# Editing an antibody Fv against an algal DNA repair protein

The target is a methylated-DNA--protein-cysteine methyltransferase from core chlorophytes, possibly a single domain of the full protein. Enzymes of this family repair DNA by transferring an alkyl group from guanine to one of their own cysteines.

Target sequence: MTIDRPPTAYEERVYTMCSAIPKGRVTTYGDMAKALSPPSCARAVGQAMRRNPFAPKVPCHRVVASDLKLGGFKGSWGTETANVKLKRQMLLEEGVEIEGDLIGRHCVVRAGELQRLVAGKK

The site centres on a target loop running from P53 to V58, flanked by the N-terminal segment, a helix bearing E12, Y15 and T16, the S76–W77 loop, and a helix spanning L86 to E93.

Starting Fv: VH: EVQLVESGGGLVQPGGSLRLSCAASGFTLRYYDMSWVRQAPGKGLEWVANIYAILGDTYYLDSLKGRFTISRDNAKNSLYLQMNSLRAEDTAVYYCARIPNLSSNRAYPWGQGTLVTVSS VL: DIQMTQSPSSLSASVGDRVTITCRASQGIGAILAWYQQKPGKAPKLLLYAASILQSGVPSRFSGSGSGTDFTLTISSLQPEDFATYYCQQYLTDPFTFGQGTKVEIK

Modelled complex:
Amino acid sequence: MTIDRPPTAYEERVYTMCSAIPKGRVTTYGDMAKALSPPSCARAVGQAMRRNPFAPKVPCHRVVASDLKLGGFKGSWGTETANVKLKRQMLLEEGVEIEGDLIGRHCVVRAGELQRLVAGKK
Amino acid sequence: EVQLVESGGGLVQPGGSLRLSCAASGFTLRYYDMSWVRQAPGKGLEWVANIYAILGDTYYLDSLKGRFTISRDNAKNSLYLQMNSLRAEDTAVYYCARIPNLSSNRAYPWGQGTLVTVSS
Amino acid sequence: DIQMTQSPSSLSASVGDRVTITCRASQGIGAILAWYQQKPGKAPKLLLYAASILQSGVPSRFSGSGSGTDFTLTISSLQPEDFATYYCQQYLTDPFTFGQGTKVEIK
């Protein structure tokens, strides 16, 4: 019998912050990293997102690269190409504006707003 | 080996209460999203409630909200369903289960269920 | 709420037949759909999750496809132990919802 690995303390902090991103909105790996306490880096946040075992409840599909383009949707969702198509579909259904592969800027939650949203969730 | 065992069912009068238990072994319940699902005799499956690992938030079928409460006790590695103000339509076999996710590739055995009968 | 509609409600088939069951969601659910098998008097058994990912220990004759609103469970060569009731379930958003079930019977 094989037992799934529980998330690390760092991963739980990342997933808690990710859970605060509202439907119809996105954030960036960099903004998440800035919003963490203590602050982290985008690569570490990306690693945690790739290992997310709680999708879609922990909505890793709402996290994008800093250029606001749909990037790979890695980890729990299969291959990178199939994952980008699924990520796009989920975001569109949630009301996120996407033109081509570019996310509308008004949909973006920046680090400060993200910190406030996390605090409201406890 | 992963195992879920439901208990606490039985015969109860309308308006009564029961507390169902689900004992988990082979995994640490705290780190997993969990459901209660029920099945009335001769009928299909009906979702009852969820409890989520990261935030601990809970959700219920609308018709059950206010009457049923899902909770967990991490020290006992157990999930609970408190059922109040029971009605005849709550008669069912109640199952606990792990909610499927994209990263889990291990067996998701449901428990065998526990029967709740609400009758005069 | 997202309604899940299965088709057909029941079917009769012979051992060796290819069986296809469909499930339609009332709104898009991505690929966040599970398929279950249930035999009389037994708990449901997870067959597939994420629409197409086979659960450990489930025979390869079972497969799933679809995304968005339209999903299919296929049994490539029906075996005697496959006579059961099959359910789809969306688990994208609360409340989770099941299809009404499809009973697969021996012809």
């Amino acid at each position: 019998m094989t037992i799934d690995r529980p998330p690390t303390a760092y991963e739980e902090r990342v997933y808690t912050m990710c859970s605060a991103i509202p439907k119809g909105r996105v954030t960036t790996y960099g903004d998440m990293a800035k919003a963490l306490s203590p602050p982290s880096c985008a690569r570490a946040v990306g690693q945690a997102m790739r290992r997310n075992p709680f999708a879609p409840k922990v909505p890793c599909h709402r996290v994008v690269a800093s250029d606001l383009k749909l990037g790979g949707f890695k980890g729990s969702w299969g291959t990178e190409t199939a994952n980008v198509k699924l990520k796009r579909q989920m975001l569109l259904e949630e009301g996120v504006e996407i033109e081509g592969d570019l996310i509308g800027r008004h949909c973006v939650v920046r680090a400060g707003e993200l910190q406030r949203l996390v605090a409201g969730k406890k | 080996e992963v195992q879920l065992v439901e208990s606490g069912g039985g015969l109860v009068q309308p308006g009564g209460s029961l507390r169902l238990s689900c004992a988990a072994s082979g995994f640490t319940l705290r780190y997993y999203d969990m459901s209660w699902v029920r099945q009335a005799p001769g009928k299909g499956l009906e979702w009852v409630a969820n409890i989520y690992a990261i935030l601990g938030d809970t959700y219920y079928l609308d018709s059950l909200k206010g009457r049923f409460t899902i909770s967990r006790d991490n020290a006992k590695n157990s999930l609970y369903l408190q059922m109040n103000s029971l009605r005849a339509e709550d008669t069912a076999v109640y199952y606990c289960a792990r909610i499927p996710n994209l990263s889990s590739n291990r067996a998701y055995p449901w428990g065998q269920g526990t029967l709740v009968t609400v009758s005069s | 709420d997202i309604q899940m509609t299965q088709s057909p409600s029941s079917l009769s088939a012979s051992v060796g037949d290819r069986v296809t069951i469909t499930c339609r969601a009332s709104q898009g659910i991505g690929a966040i759909l599970a398929w279950y098998q249930q035999k009389p008097g037994k708990a449901p058994k997870l067959l597939l999750y994420a629409a197409s990912i086979l659960q450990s220990g489930v025979p390869s004759r079972f497969s799933g496809s679809g995304s968005g609103t339209d999903f299919t469970l296929t049994i490539s060569s029906l075996q005697p132990e496959d006579f059961a009731t099959y359910y789809c379930q969306q688990y994208l958003t609360d409340p989770f919802t099941f299809g009404q079930g499809t009973k697969v019977e021996i012809k």

Binder residues carry the prefix VH or VL, and unprefixed residues belong to the target. Numbering is sequential along each chain and follows no antibody scheme. All structures and binding effects described here are inferred by computation, not observed in experiments. Each round edits the best design so far, called the reference, and is judged against it.

## The loops around the N-terminus and central ridge

Round 1 makes VH Y32R in CDR-H1, where the tyrosine only grazes D4. The edit is predicted to be advantageous and enters the reference. The arginine forms a salt bridge with D4. Closer engagement of this acidic residue may contribute, although the new contact alone does not establish the cause.

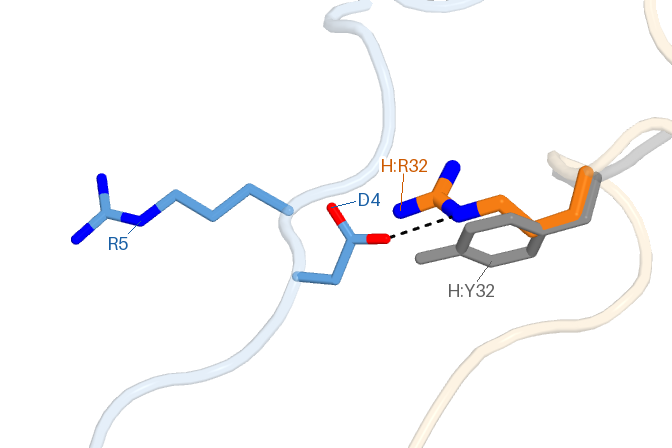
VH Y32R beside D4 and R5, with the old side chain gray, the new one orange and target residues blue. These views use one predicted model apiece and draw its polar contacts as dashes; the description keeps to bonds found in a majority of the models.

In round 2, VL I32L replaces a CDR-L1 isoleucine that rests against P56. The prediction is that this is damaging, so isoleucine stays. Leucine keeps P56 and also reaches M90, so the contacts do not explain the setback. The β-branched shape of isoleucine may simply suit the loop better.

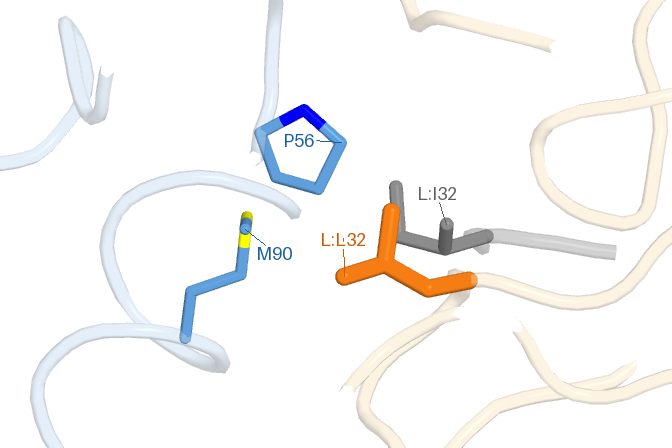
VL I32L with P56 and M90.

Round 3 combines VH R30N, at a CDR-H1 arginine paired with E12, and VH S103A, at a CDR-H3 serine that brushes N52 and P53. Together they are predicted to be damaging and are discarded. Neither new residue holds a lasting contact with the target. Loss of the salt bridge is a plausible cause, but the two effects cannot be separated.

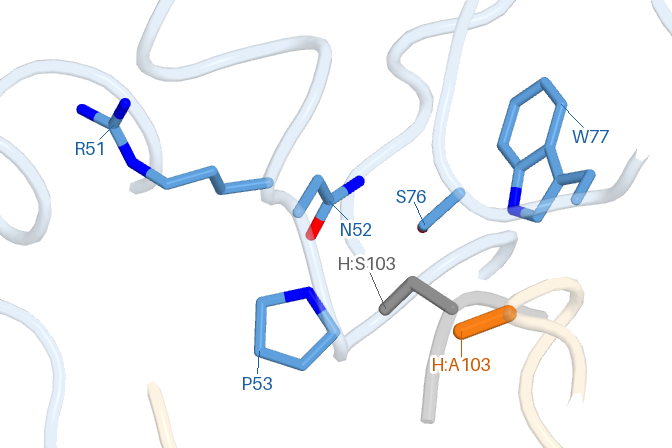
VH S103A with R51, N52, P53, S76 and W77.

Round 4 pairs VH I54F with VH R106L. The CDR-H2 isoleucine nestles among Y15, T16, F54 and V58, while the CDR-H3 arginine lies at the fringe of T2 and D4. This variant is also predicted to be damaging and is dropped. The phenylalanine adds E12 to the isoleucine's partners, the leucine leans on T2, and VH L55 loses S19. The ring may crowd the hydrophobic patch, or the positive charge near D4 may be missed.

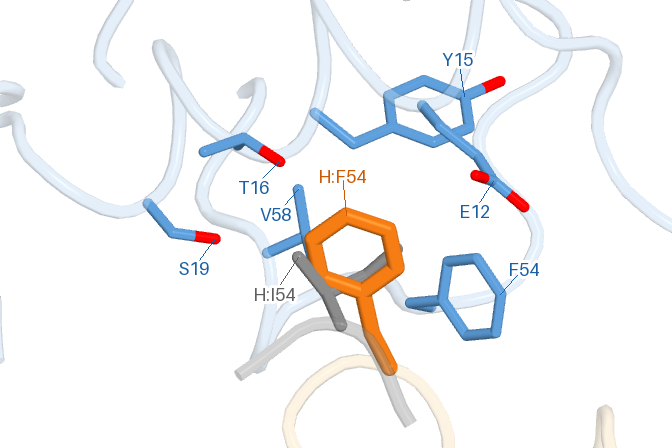
VH I54F among E12, Y15, T16, S19, F54 and V58.

## The helical edge and the heavy-chain surface

Round 5 introduces VL G30S at a CDR-L1 glycine that makes only glancing contact with L86, Q89 and E93. A strongly advantageous effect is predicted, and the serine is carried forward. It sits against Q89 and M90 and hydrogen-bonds to E93 through both its backbone and its side chain. A small hydroxyl-bearing residue probably fits close to this helix while giving the carboxylate a partner.

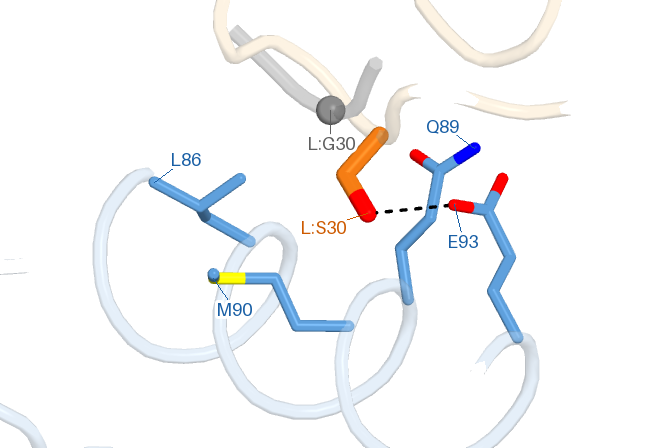
VL G30S facing L86, Q89, M90 and E93.

VH R32F, in round 6, removes the arginine that now both forms a salt bridge with D4 and hydrogen-bonds to its backbone. The edit is predicted to be tolerated, with no clear change, and the reference keeps arginine. Phenylalanine merely skims D4. The contacts do not account for this indifference, which suggests that the salt bridge is dispensable in this setting.

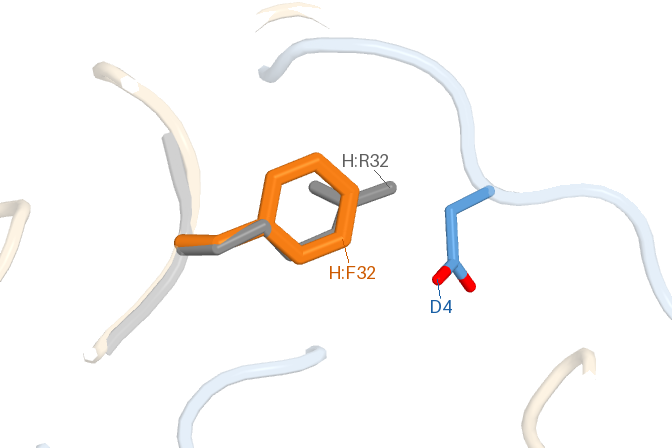
VH R32F next to D4.

Round 7 applies VH R32Y, restoring the original tyrosine in place of that D4-bound arginine, along with VH N101T. The CDR-H3 asparagine lies against P53 and hydrogen-bonds to its backbone. The pair is predicted to be advantageous, and both edits join the reference.

The tyrosine now contacts D4 closely and hydrogen-bonds to it. The threonine preserves the asparagine's interactions and adds F54, as might be expected of a side chain offering both a hydroxyl and a methyl group. VH R106 also settles against P53 and bonds to its backbone, while VH L102 loses P56. CDR-H3 may be better seated, but neither edit can take sole credit.

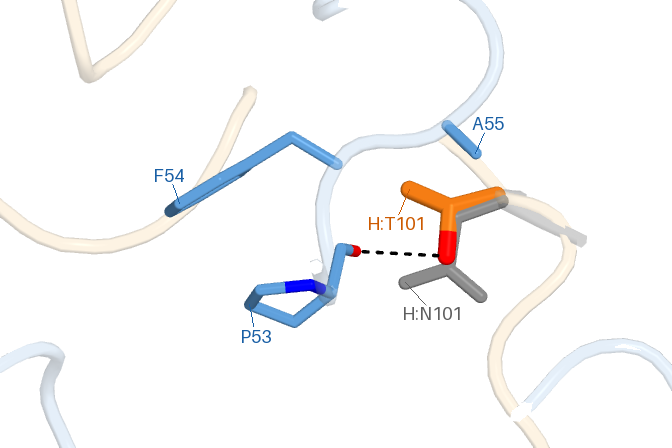
VH N101T with P53, F54 and A55.

Round 8 tests VH L55M at a CDR-H2 leucine touching T16 and S19. The predicted effect is neutral: methionine is tolerated but not adopted. It keeps T16 and trades S19 for K121. Elsewhere, VH S104 gains a hydrogen bond to the S76 backbone and VL I32 loses M90. These exchanges may roughly cancel.

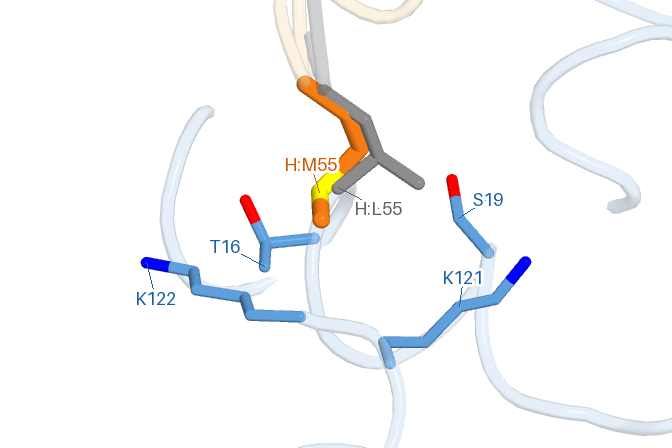
VH L55M near T16, S19, K121 and K122.

In round 9, VH Y31Q replaces the CDR-H1 ring that lies across P6 and P7. The edit is predicted to be damaging and is set aside. Glutamine retains only P6, and the salt bridge between VH R30 and E12 disappears, although VH L102 picks up L86. An aromatic face probably covers the two prolines better and may help position the neighbouring arginine.

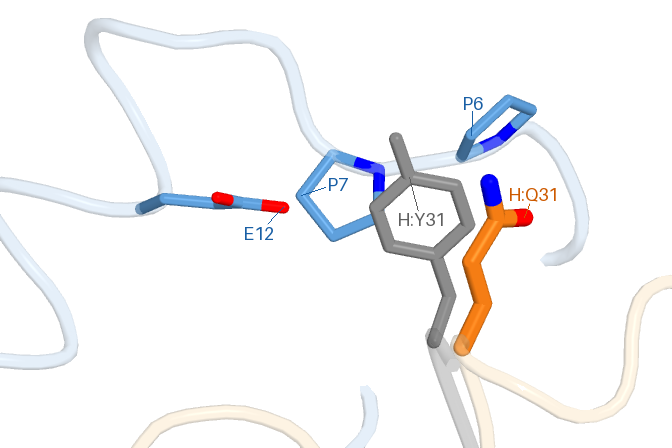
VH Y31Q with P6, P7 and E12.

## CDR-H3 and the adjoining light chain

Round 10 makes VH L102A. The leucine contacts A55 and W77, and its backbone hydrogen-bonds to that of A55. Shortening it is predicted to be damaging, so leucine remains. Alanine preserves both interactions with A55 but cannot reach W77, which points to hydrophobic contact with the tryptophan as the leucine's contribution.

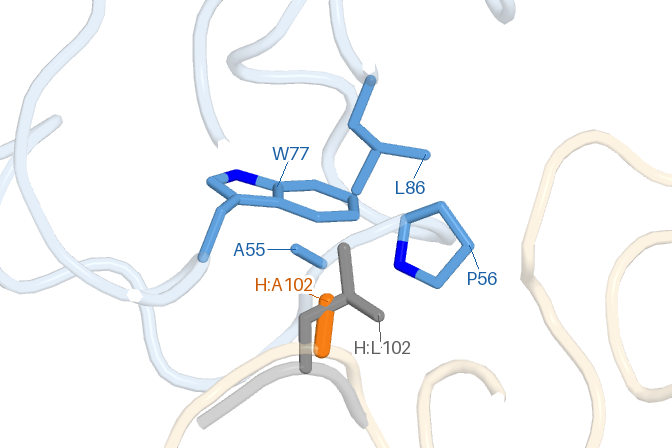
VH L102A with A55, P56, W77 and L86.

Round 11 turns to VL Y91A in CDR-L3, where the tyrosine has no persistent contact with the target. The result is predicted to be severely damaging, and the reference is unchanged. Alanine only just reaches P56, while VH T101 loses its close fit against P53. The tyrosine may therefore support CDR-H3 from within the Fv, a role that its lack of target contacts would conceal.

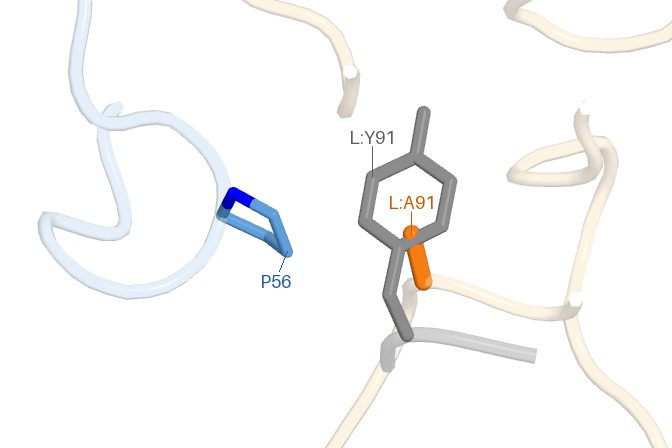
VL Y91A near P56.

VH S104P, in round 12, alters a CDR-H3 serine in marginal contact with S76. Proline is predicted to be tolerated, making little difference, and is not retained. It is equally peripheral to S76. VH L102 gains L86, while VH R106 loses its close contact with D4 and its bond to the P53 backbone. The loop seems able to accommodate the more rigid residue through offsetting adjustments.

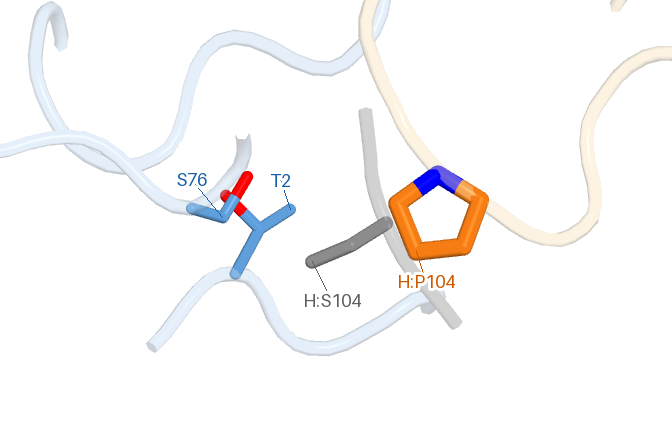
VH S104P with T2 and S76.

Round 13 removes two hydroxyls with VH T101V and VL S30A. The threonine contacts P53 and F54 and bonds to the P53 backbone, while the serine touches Q89 and bonds to E93. The combination is predicted to be damaging and is rejected.

Valine still meets P53 and F54, and alanine contacts Q89 and M90 while keeping its backbone bond to E93. Both side-chain hydrogen bonds are gone, however, and new contacts from VH L102 to P56 and L86 apparently do not compensate. At least one hydroxyl probably matters, though this round cannot say which.

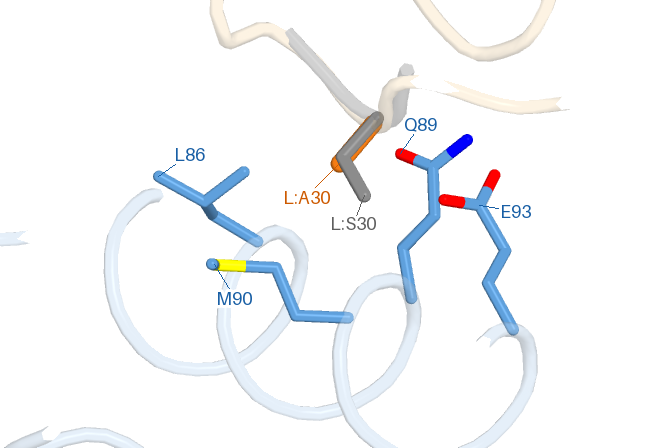
VL S30A facing L86, Q89, M90 and E93.

## The helix-facing and charged positions

Round 14 makes VL S30R, again replacing the serine that engages Q89 and E93. The prediction is a heavily damaging effect, and serine is kept. The variant cannot be placed reliably on the target, so no new contacts can be assigned. Although arginine complements glutamate in charge, it is probably too bulky for a position so near the helix.

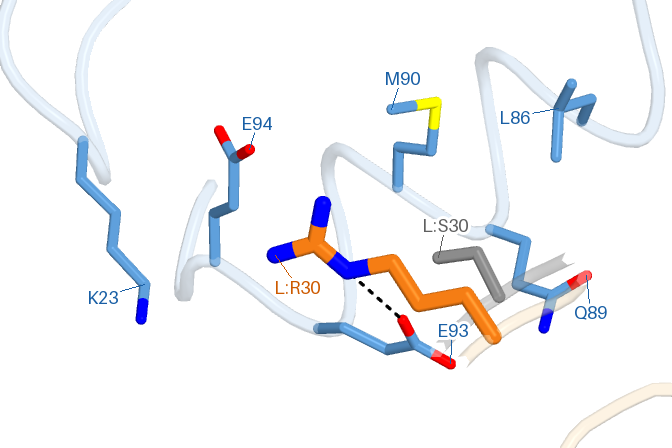
VL S30R with K23, L86, Q89, M90, E93 and E94.

Round 15 couples VH D33L, at a CDR-H1 aspartate lightly touching F54 and K57, with VH I54A, at the isoleucine set among Y15, T16, F54 and V58. This pair is predicted to be severely damaging and is not carried forward. Here too the modelled binding geometry is uncertain. Alanine could leave the hydrophobic patch unfilled, and leucine removes a negative charge near K57. Either or both may be responsible.

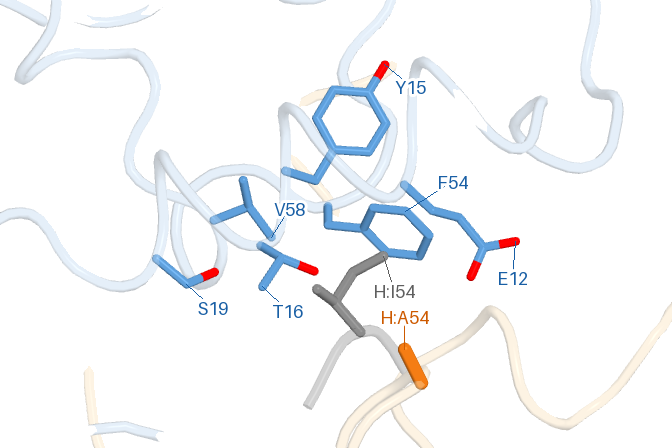
VH I54A, laid onto the earlier design's pose, with E12, Y15, T16, S19, F54 and V58.

In round 16, VH R106Y replaces an arginine that lies against D4 and P53, forming a salt bridge with the former and a hydrogen bond to the backbone of the latter. Tyrosine is predicted to be damaging, so arginine stays. Only the nonpolar contact with P53 survives. A long, positively charged hydrogen-bond donor appears better suited to spanning these two target residues.

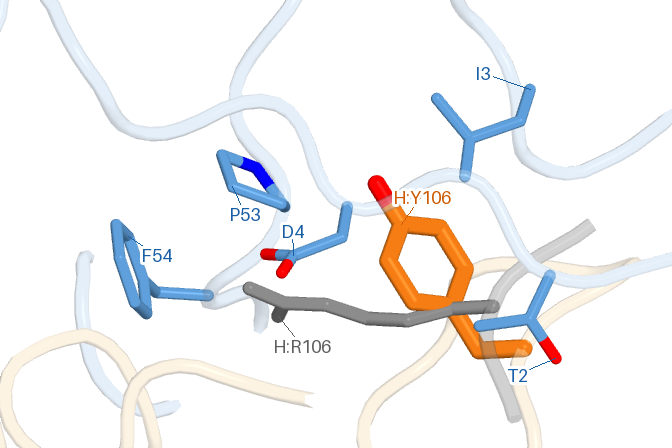
VH R106Y with T2, I3, D4, P53 and F54.

## The complex and its requirements

The best design overall is the reference established in round 7. It differs from the start only by VH N101T and VL G30S, since the edit at VH 32 is reversed. It is predicted to bind far better than the starting Fv, and its interface is modelled with confidence.

Final Fv: VH: EVQLVESGGGLVQPGGSLRLSCAASGFTLRYYDMSWVRQAPGKGLEWVANIYAILGDTYYLDSLKGRFTISRDNAKNSLYLQMNSLRAEDTAVYYCARIPTLSSNRAYPWGQGTLVTVSS VL: DIQMTQSPSSLSASVGDRVTITCRASQGISAILAWYQQKPGKAPKLLLYAASILQSGVPSRFSGSGSGTDFTLTISSLQPEDFATYYCQQYLTDPFTFGQGTKVEIK

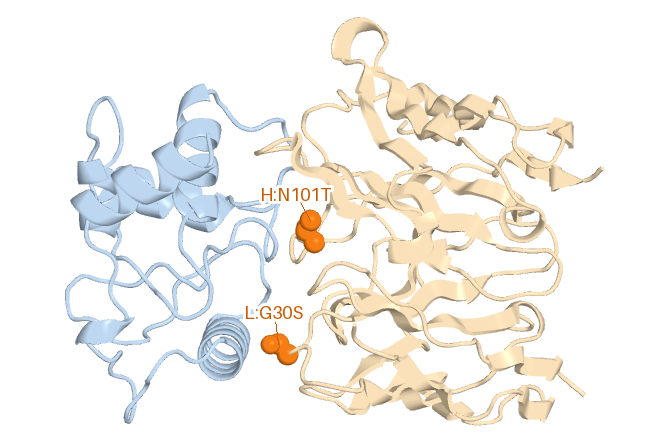
The whole final complex, with the target pale blue, the binder pale orange and side chains that differ from the start shown as orange spheres.

The predictions favor a binder that surrounds the P53–V58 loop with well-fitted nonpolar side chains: VH I54 at the patch formed by Y15, T16, F54 and V58, VH L102 at A55 and W77, and VL I32 at P56. They also favor an aromatic ring at VH 31 over the prolines, and tyrosine at VL 91 as a likely internal support. VH Y52, D57 and Y59 engage K57 in both the starting and final models, but are untested.

Among polar residues, the predictions favor a small hydrogen-bond donor at VL 30 facing E93 and arginine at VH 106 spanning D4 and P53. Threonine at VH 101 and arginine at VH 30, opposite E12, also appear preferred, though the evidence comes from paired edits. VH 32, 55 and 104 allow some latitude. The changes to avoid are bulk at VL 30, trimming VH L102 or VL Y91, removing the ring at VH 31 or the charge at VH 106 and, less certainly, resizing VH I54 in either direction.